# Point mutations in a minibinder against a putative transcriptional regulator

The starting design was a helical minibinder of 93 residues, modelled against a putative transcriptional regulator from Actinomycetes, or possibly one domain of that protein.

Target sequence: MRQLGALEAEVMGQLWSADRSHTVREVLDGLRISRDLAYTTVLSTMGNLLDKGYLTRVSEGRAHRYEPTLSRAEYAARLMREAMTHGGDEDLVLLRFVGELPEDQQTRLKDVLDTPVREPEPNKGHGPPDSGLSAE

Starting design: SGLTEEEQLDIWMEENPDLVAEVVEEYGMAALAKSKLSDEQKKGVIAAFEKNGMNDKGFDKALKAADGDESPVAEFFKTIRELLMKRFRAAQQ

Backbone model:
């Protein structure tokens, strides 16, 4: 996976914070809060992100709209995975990384890894807490 | 840090307008081959970028030539800019 340049990362930040797809103009407007950028520079940057697979195009009328292919968390996880392969010994890199986590995160990770996954249950546990509902 | 590669390309294109015009003229019709624009509109898009550069001014003029249809102008800009990026990288060797 190819790494993001500085402007590319700023564009992705705008799109990850958004609740819908954006045109180039909408991204430009957000970035111009802190930078003086040309429309065509942002257009080229978003084209590069499309070519790298970080964006997908959804057509809407006479202008293209874009949305991320990965969540912010998924992107971060891919960076971590790639960094592990650069260390030469992935098991050692993983041990070093896990050892540097706060202990509560180490415990939480261990609990997740110890959970058996033989026949996944697709509808489990994603709604609001049932204990929050009363006879009201 | 410094300028992005895209920003470096922008500066290089301003310094090399004849090379930009050459790429636009040579590859412009192919870059618009799949668009729904008329041949007259395609020639107008090409002329706008040749005269004004691969920048916001050129884009605005090309958009007018395309009757406000931003999508084929954006695709043209991306295609020609990729070719120019290859020329830029070769010149850095």
């Amino acid at each position: 996976m190819r790494q993001l340049g500085a402007l590319e990362a700023e564009v992705m930040g705008q799109l990850w914070s958004a609740d819908r797809s954006h045109t180039v103009r909408e991204v430009l407007d957000g970035l111009r809060i802190s930078r003086d950028l040309a429309y065509t520079t942002v257009l080229s940057t978003m084209g590069n992100l499309l070519d790298k697979g970080y964006l997908t195009r959804v057509s809407e009328g006479r202008a293209h709209r874009y949305e991320p292919t990965l969540s912010r968390a998924e992107y971060a996880a891919r960076l971590m995975r790639e960094a592990m392969t650069h260390g030469g010994d992935e098991d050692l890199v993983l041990l070093r990384f896990v050892g540097e986590l706060p202990e509560d995160q180490q415990t939480r990770l261990k609990d997740v890894l110890d959970t058996p996954v033989r026949e996944p249950e697709p509808n489990k546990g994603h709604g609001p807490p049932d204990s929050g509902l009363s006879a009201e | 840090s410094g300028l992005t590669e895209e920003e470096q390309l922008d500066i290089w294109m301003e310094e090399n307008p004849d090379l930009v015009a050459e790429v636009v003229e040579e590859y412009g019709m192919a870059a618009l081959a799949k668009s729904k624009l008329s041949d007259e509109q395609k020639k107008g898009v090409i002329a706008a970028f040749e005269k004004n550069g691969m920048n916001d001014k050129g884009f605005d003029k090309a958009l007018k030539a395309a009757d406000g249809d931003e999508s084929p102008v954006a695709e043209f800009f991306k295609t020609i800019r990729e070719l120019l990026m290859k020329r830029f990288r070769a010149a850095q060797q």

The binder met the target mainly through helices 4 and 5 and the loop between them. Its F59, A74 and F77 covered a patch formed by target residues Y39, T40 and L43, while the loop and the start of helix 5 ran alongside target R62 and H64. Helix 1 reached target N48. All structures were computed, and every effect on binding is a prediction drawn from a model's scoring of the interface, not a measurement.

## D56L

The D56L variant ranked far lower than the starting design. In binder helix 4, D56 had rested against target A38 and Y39, hydrogen bonding to the backbone of Y39 and T40 and to the T40 side chain. A leucine side chain cannot form such bonds, which may explain why the variant could not be placed reliably.

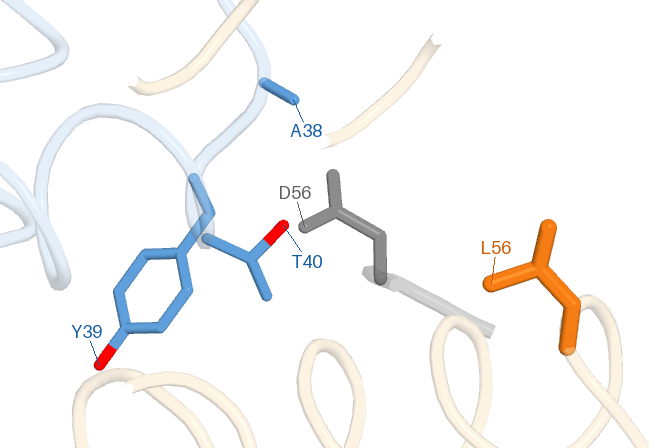
D56L laid onto the earlier pose, with the old side chain in gray, the new one in orange and target A38, Y39 and T40 in blue. Dashes in these pictures mark polar contacts in a single prediction; only those that persist from model to model count as bonds in the text.

## K78R

With K78R, in helix 5, the modelled interface deteriorated sharply. The lysine had lain against target G47 and formed a salt bridge with target D51, whereas the variant's position was uncertain. Because arginine retains the charge, its bulkier guanidinium group was a plausible cause.

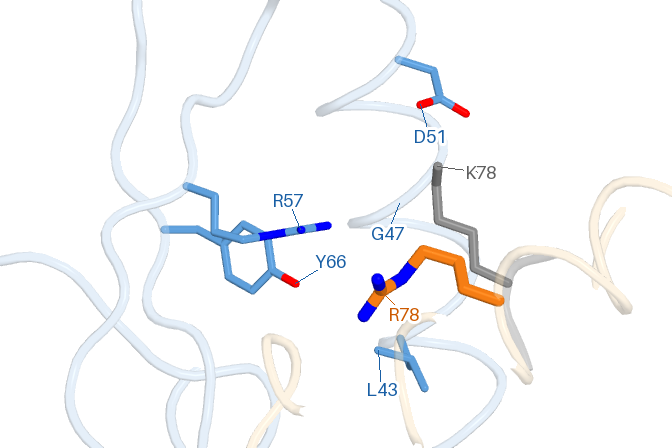
K78R laid onto the earlier pose, with target L43, G47, D51, R57 and Y66.

## D56T

D56T was far inferior by the score, and no dependable binding mode emerged. Threonine can form hydrogen bonds, but its neutral hydroxyl probably could not replace a carboxylate against the backbone of target Y39 and T40.

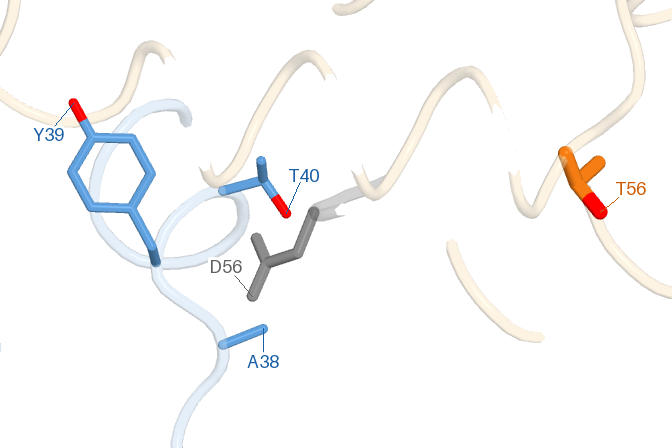
D56T overlaid on the earlier pose, beside target A38, Y39 and T40.

## E6N

The helix 1 mutation E6N ranked far below the starting design. E6 had hydrogen bonded to target N48. Asparagine is shorter and uncharged and may have failed to span that gap, although the predicted complex was too uncertain to confirm this.

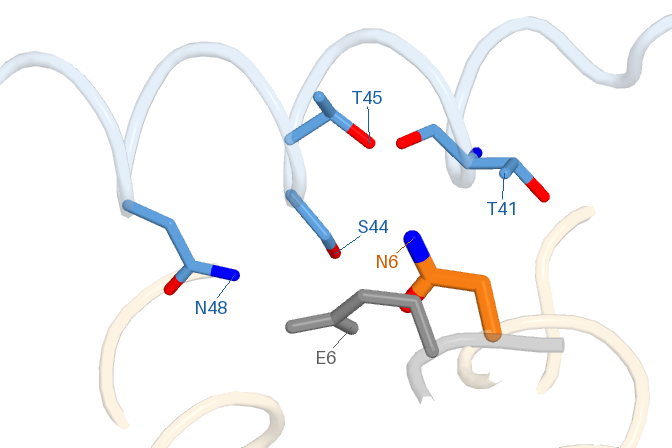
E6N laid onto the earlier pose, with target T41, S44, T45 and N48.

## D56Q

D56Q was inferior by the score, though less severely than D56L or D56T. Glutamine's amide might preserve some of the aspartate's hydrogen bonding to target Y39 and T40, but it is neutral and sits farther from the main chain. Its contacts could not be assigned with confidence.

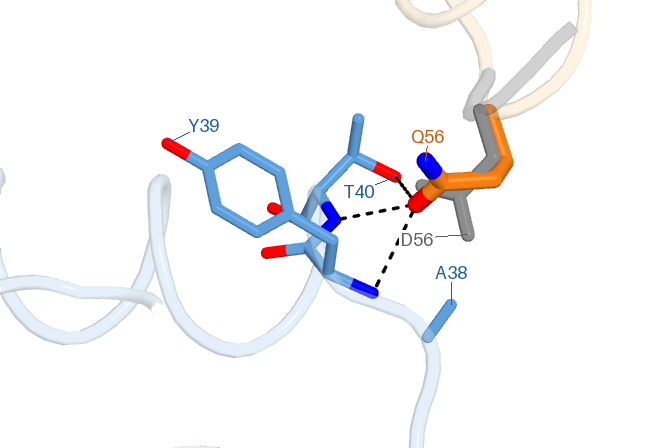
D56Q beside target A38, Y39 and T40.

## D56H

The modelled interface deteriorated greatly with D56H, leaving the binder's placement unresolved. A bulky, largely neutral imidazole presumably fitted poorly where the compact aspartate had approached the target backbone.

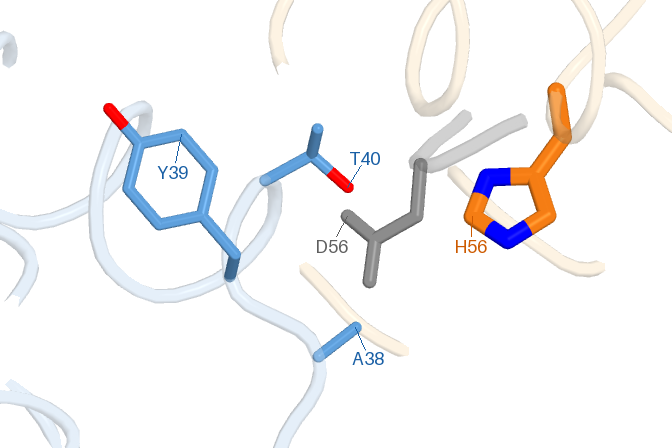
D56H superimposed on the earlier pose, with target A38, Y39 and T40.

## D10Y

D10Y, in helix 1, ranked far lower than the starting design. D10 had only grazed target T41, and the variant gave no trustworthy arrangement, so the contacts did not explain a loss of this size.

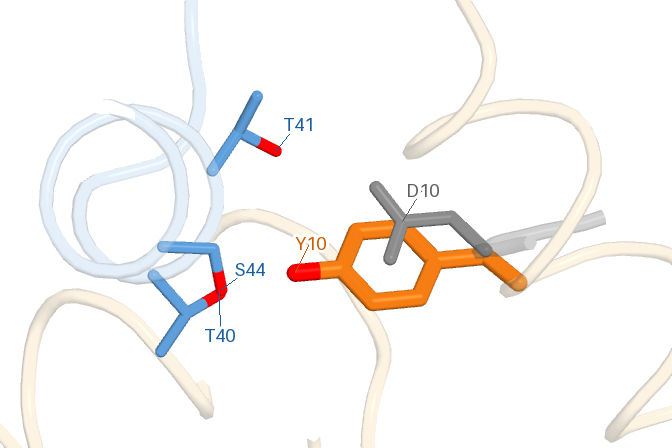
D10Y laid onto the earlier pose, near target T40, T41 and S44.

## E75K

Reversing a helix 5 charge with E75K produced a variant far inferior by the score. E75 had formed a salt bridge with target R57. Lysine would be expected to repel that arginine, consistent with the lack of a well-defined complex.

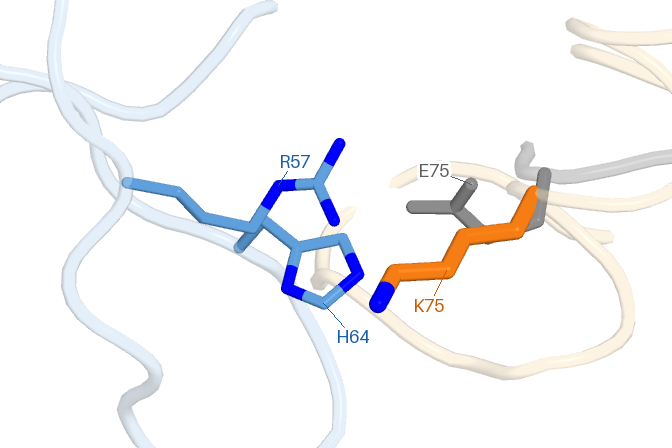
E75K overlaid on the earlier pose, with target R57 and H64.

## D56V

D56V ranked far lower and could not be positioned with confidence. Valine's branched hydrocarbon offers no hydrogen bonds to target Y39 or T40. Together, the mutations at binder position 56 suggested that this site favored a short, negatively charged acceptor.

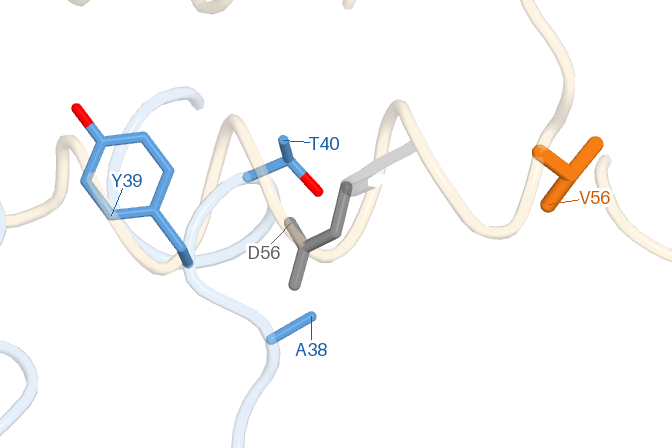
D56V laid onto the earlier pose, beside target A38, Y39 and T40.

## S71E

S71E, early in helix 5, ranked about level with the starting design, which remained the best design so far. Glutamate kept the main-chain hydrogen bond with target R62 and still leaned on target H64. It exchanged serine's other hydrogen bonds, to the R62 backbone and to H64, for a bond to target S59, and these changes apparently offset each other.

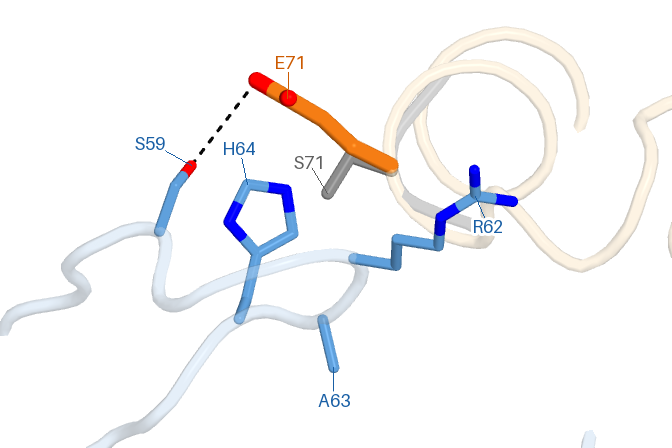
S71E with target S59, R62, A63 and H64.

## A74E

The modelled interface improved with A74E, and this variant became the best design so far. The helix 5 alanine had touched only target L43. Glutamate retained that contact, reached target H64 and hydrogen bonded to target Y39 and Y66. Tyrosine hydroxyls are good partners for a carboxylate, and these additions seemingly outweighed the loss of the hydrogen bond from binder R81 to target S44.

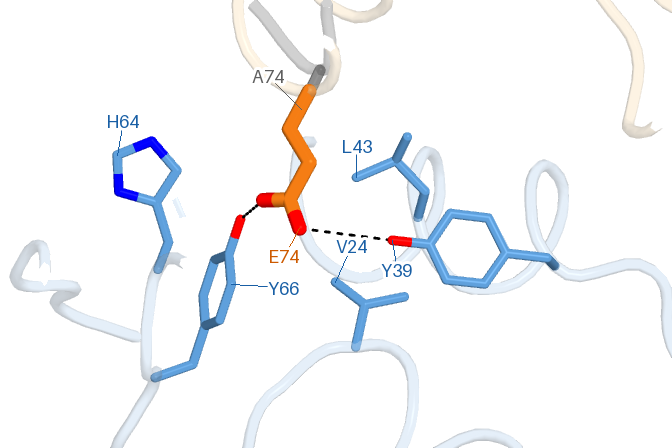
A74E among target V24, Y39, L43, H64 and Y66.

## E75D

Adding E75D gave a variant superior by the score to A74E alone, so A74E+E75D was carried forward. Aspartate preserved the salt bridge with target R57 and also settled against target H64, hydrogen bonding to it, while binder S71 lost a hydrogen bond to the target R62 backbone. Read alongside E75K, this suggested that negative charge mattered here and that the shorter side chain placed it better.

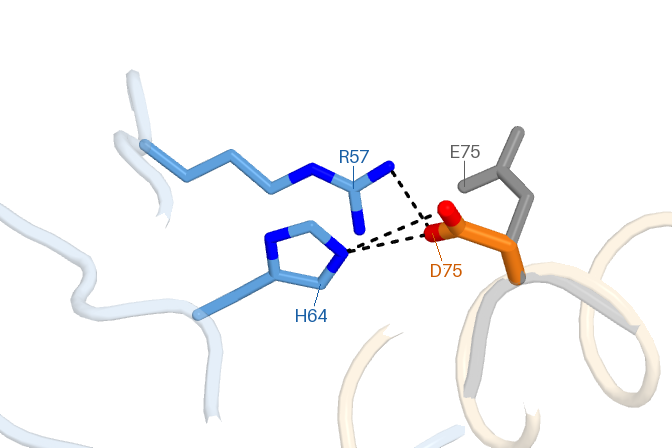
E75D with target R57 and H64.

## D67W

The loop mutation D67W ranked far lower than A74E+E75D, and its binding geometry was uncertain. D67 had hydrogen bonded to target R62 through its own backbone, which tryptophan could in principle also do. That contact therefore did not explain the result, although a large aromatic residue may have altered the loop's shape.

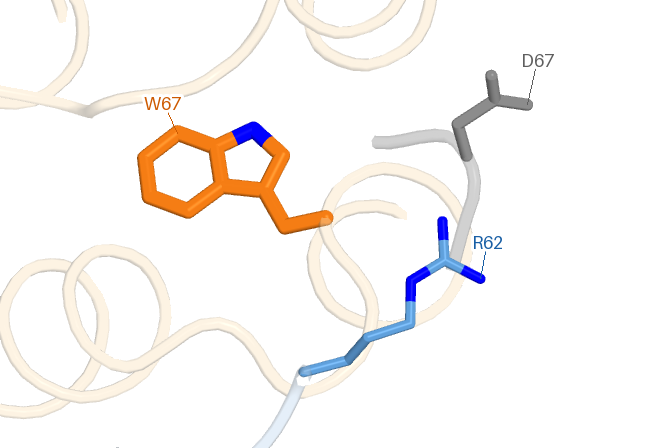
D67W laid onto the earlier pose, next to target R62.

## F77L

With F77L, in helix 5, the modelled interface deteriorated markedly. Leucine kept the phenylalanine's contacts with target T40 and L43 and added Y39. Elsewhere, binder E6 gained a hydrogen bond to target S44, and binder E74 gained a salt bridge with target R57 and close contact with Y66. However, binder F59 no longer lay against target T40 and L43, nor binder R81 against S44. The aromatic ring may thus have supported neighboring packing that the new contacts could not replace.

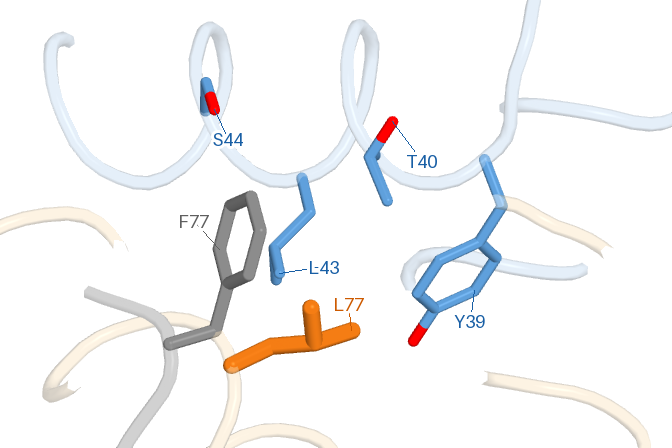
F77L with target Y39, T40, L43 and S44.

## E82K

E82K left the ranking essentially unchanged and was not retained. In helix 5, E82 had sat near the like-charged target D51, and lysine formed a salt bridge with it instead. The contacts did not explain the absence of a gain, though ion pairs often contribute little when exposed to water.

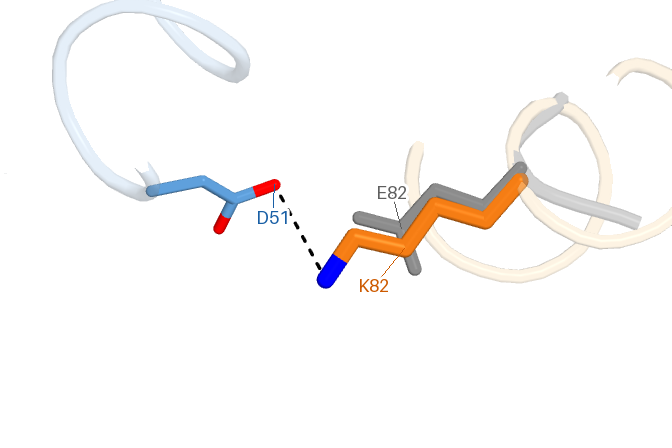
E82K beside target D51.

## K78L

K78L ranked higher than the best design so far, A74E+E75D, and was kept. Leucine gave up the lysine's salt bridge with target D51, stayed against target G47 and gained contact with target L43. It probably extended the nonpolar cover over this part of the target helix. Together with K78R, this implied that fit mattered more than positive charge at binder position 78.

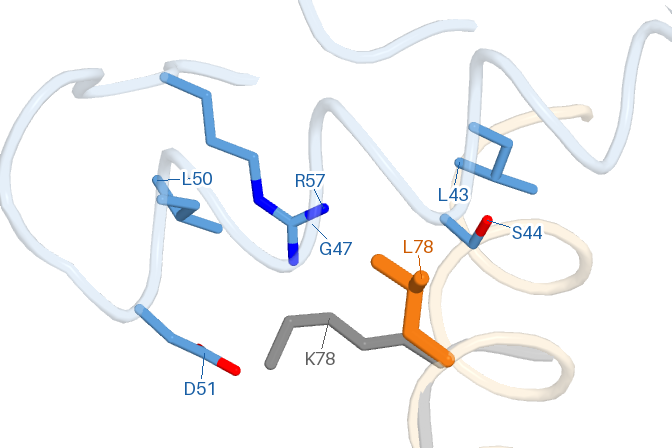
K78L with target L43, S44, G47, L50, D51 and R57.

## A74E+E75D+K78L

The best design overall combined A74E+E75D+K78L, all in helix 5. It ranked far higher than the starting design, and its interface was predicted with confidence. Binder E74 retained its hydrogen bond to target Y66 in this model, but not the bond to Y39.

Final design: SGLTEEEQLDIWMEENPDLVAEVVEEYGMAALAKSKLSDEQKKGVIAAFEKNGMNDKGFDKALKAADGDESPVEDFFLTIRELLMKRFRAAQQ

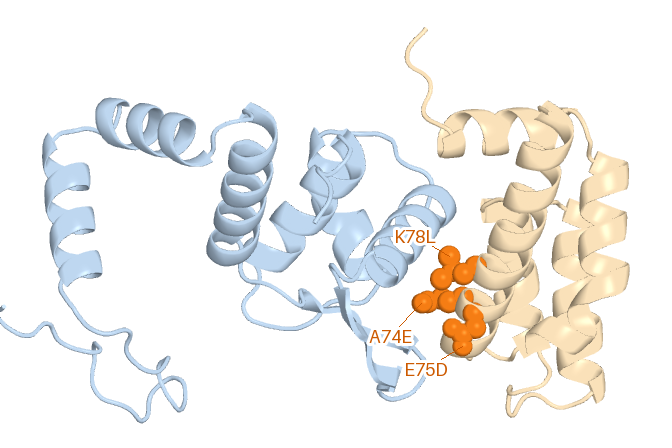
The whole final complex, with the target in pale blue, the binder in pale orange and the side chains changed by A74E+E75D+K78L as orange spheres.

The predictions favored a nonpolar center surrounded by well-placed acidic side chains. At the center, binder F59 and F77 covered target T40 and L43, and a leucine at position 78 spanned target L43 and G47. Around it, the preferred binder residues were aspartate at 56 for the backbone of target Y39 and T40, glutamate at 6 for target N48, glutamate at 74 for target Y66, and aspartate at 75 for target R57 and H64. Binder position 71 accepted serine or glutamate, with its main-chain pairing to target R62 intact, and position 82 accepted glutamate or lysine.

The predictions disfavored replacing binder D56, whether with nonpolar or neutral polar residues, and putting large aromatics in place of D10 or D67. They also argued against asparagine at 6, lysine at 75, leucine at 77 and arginine at 78.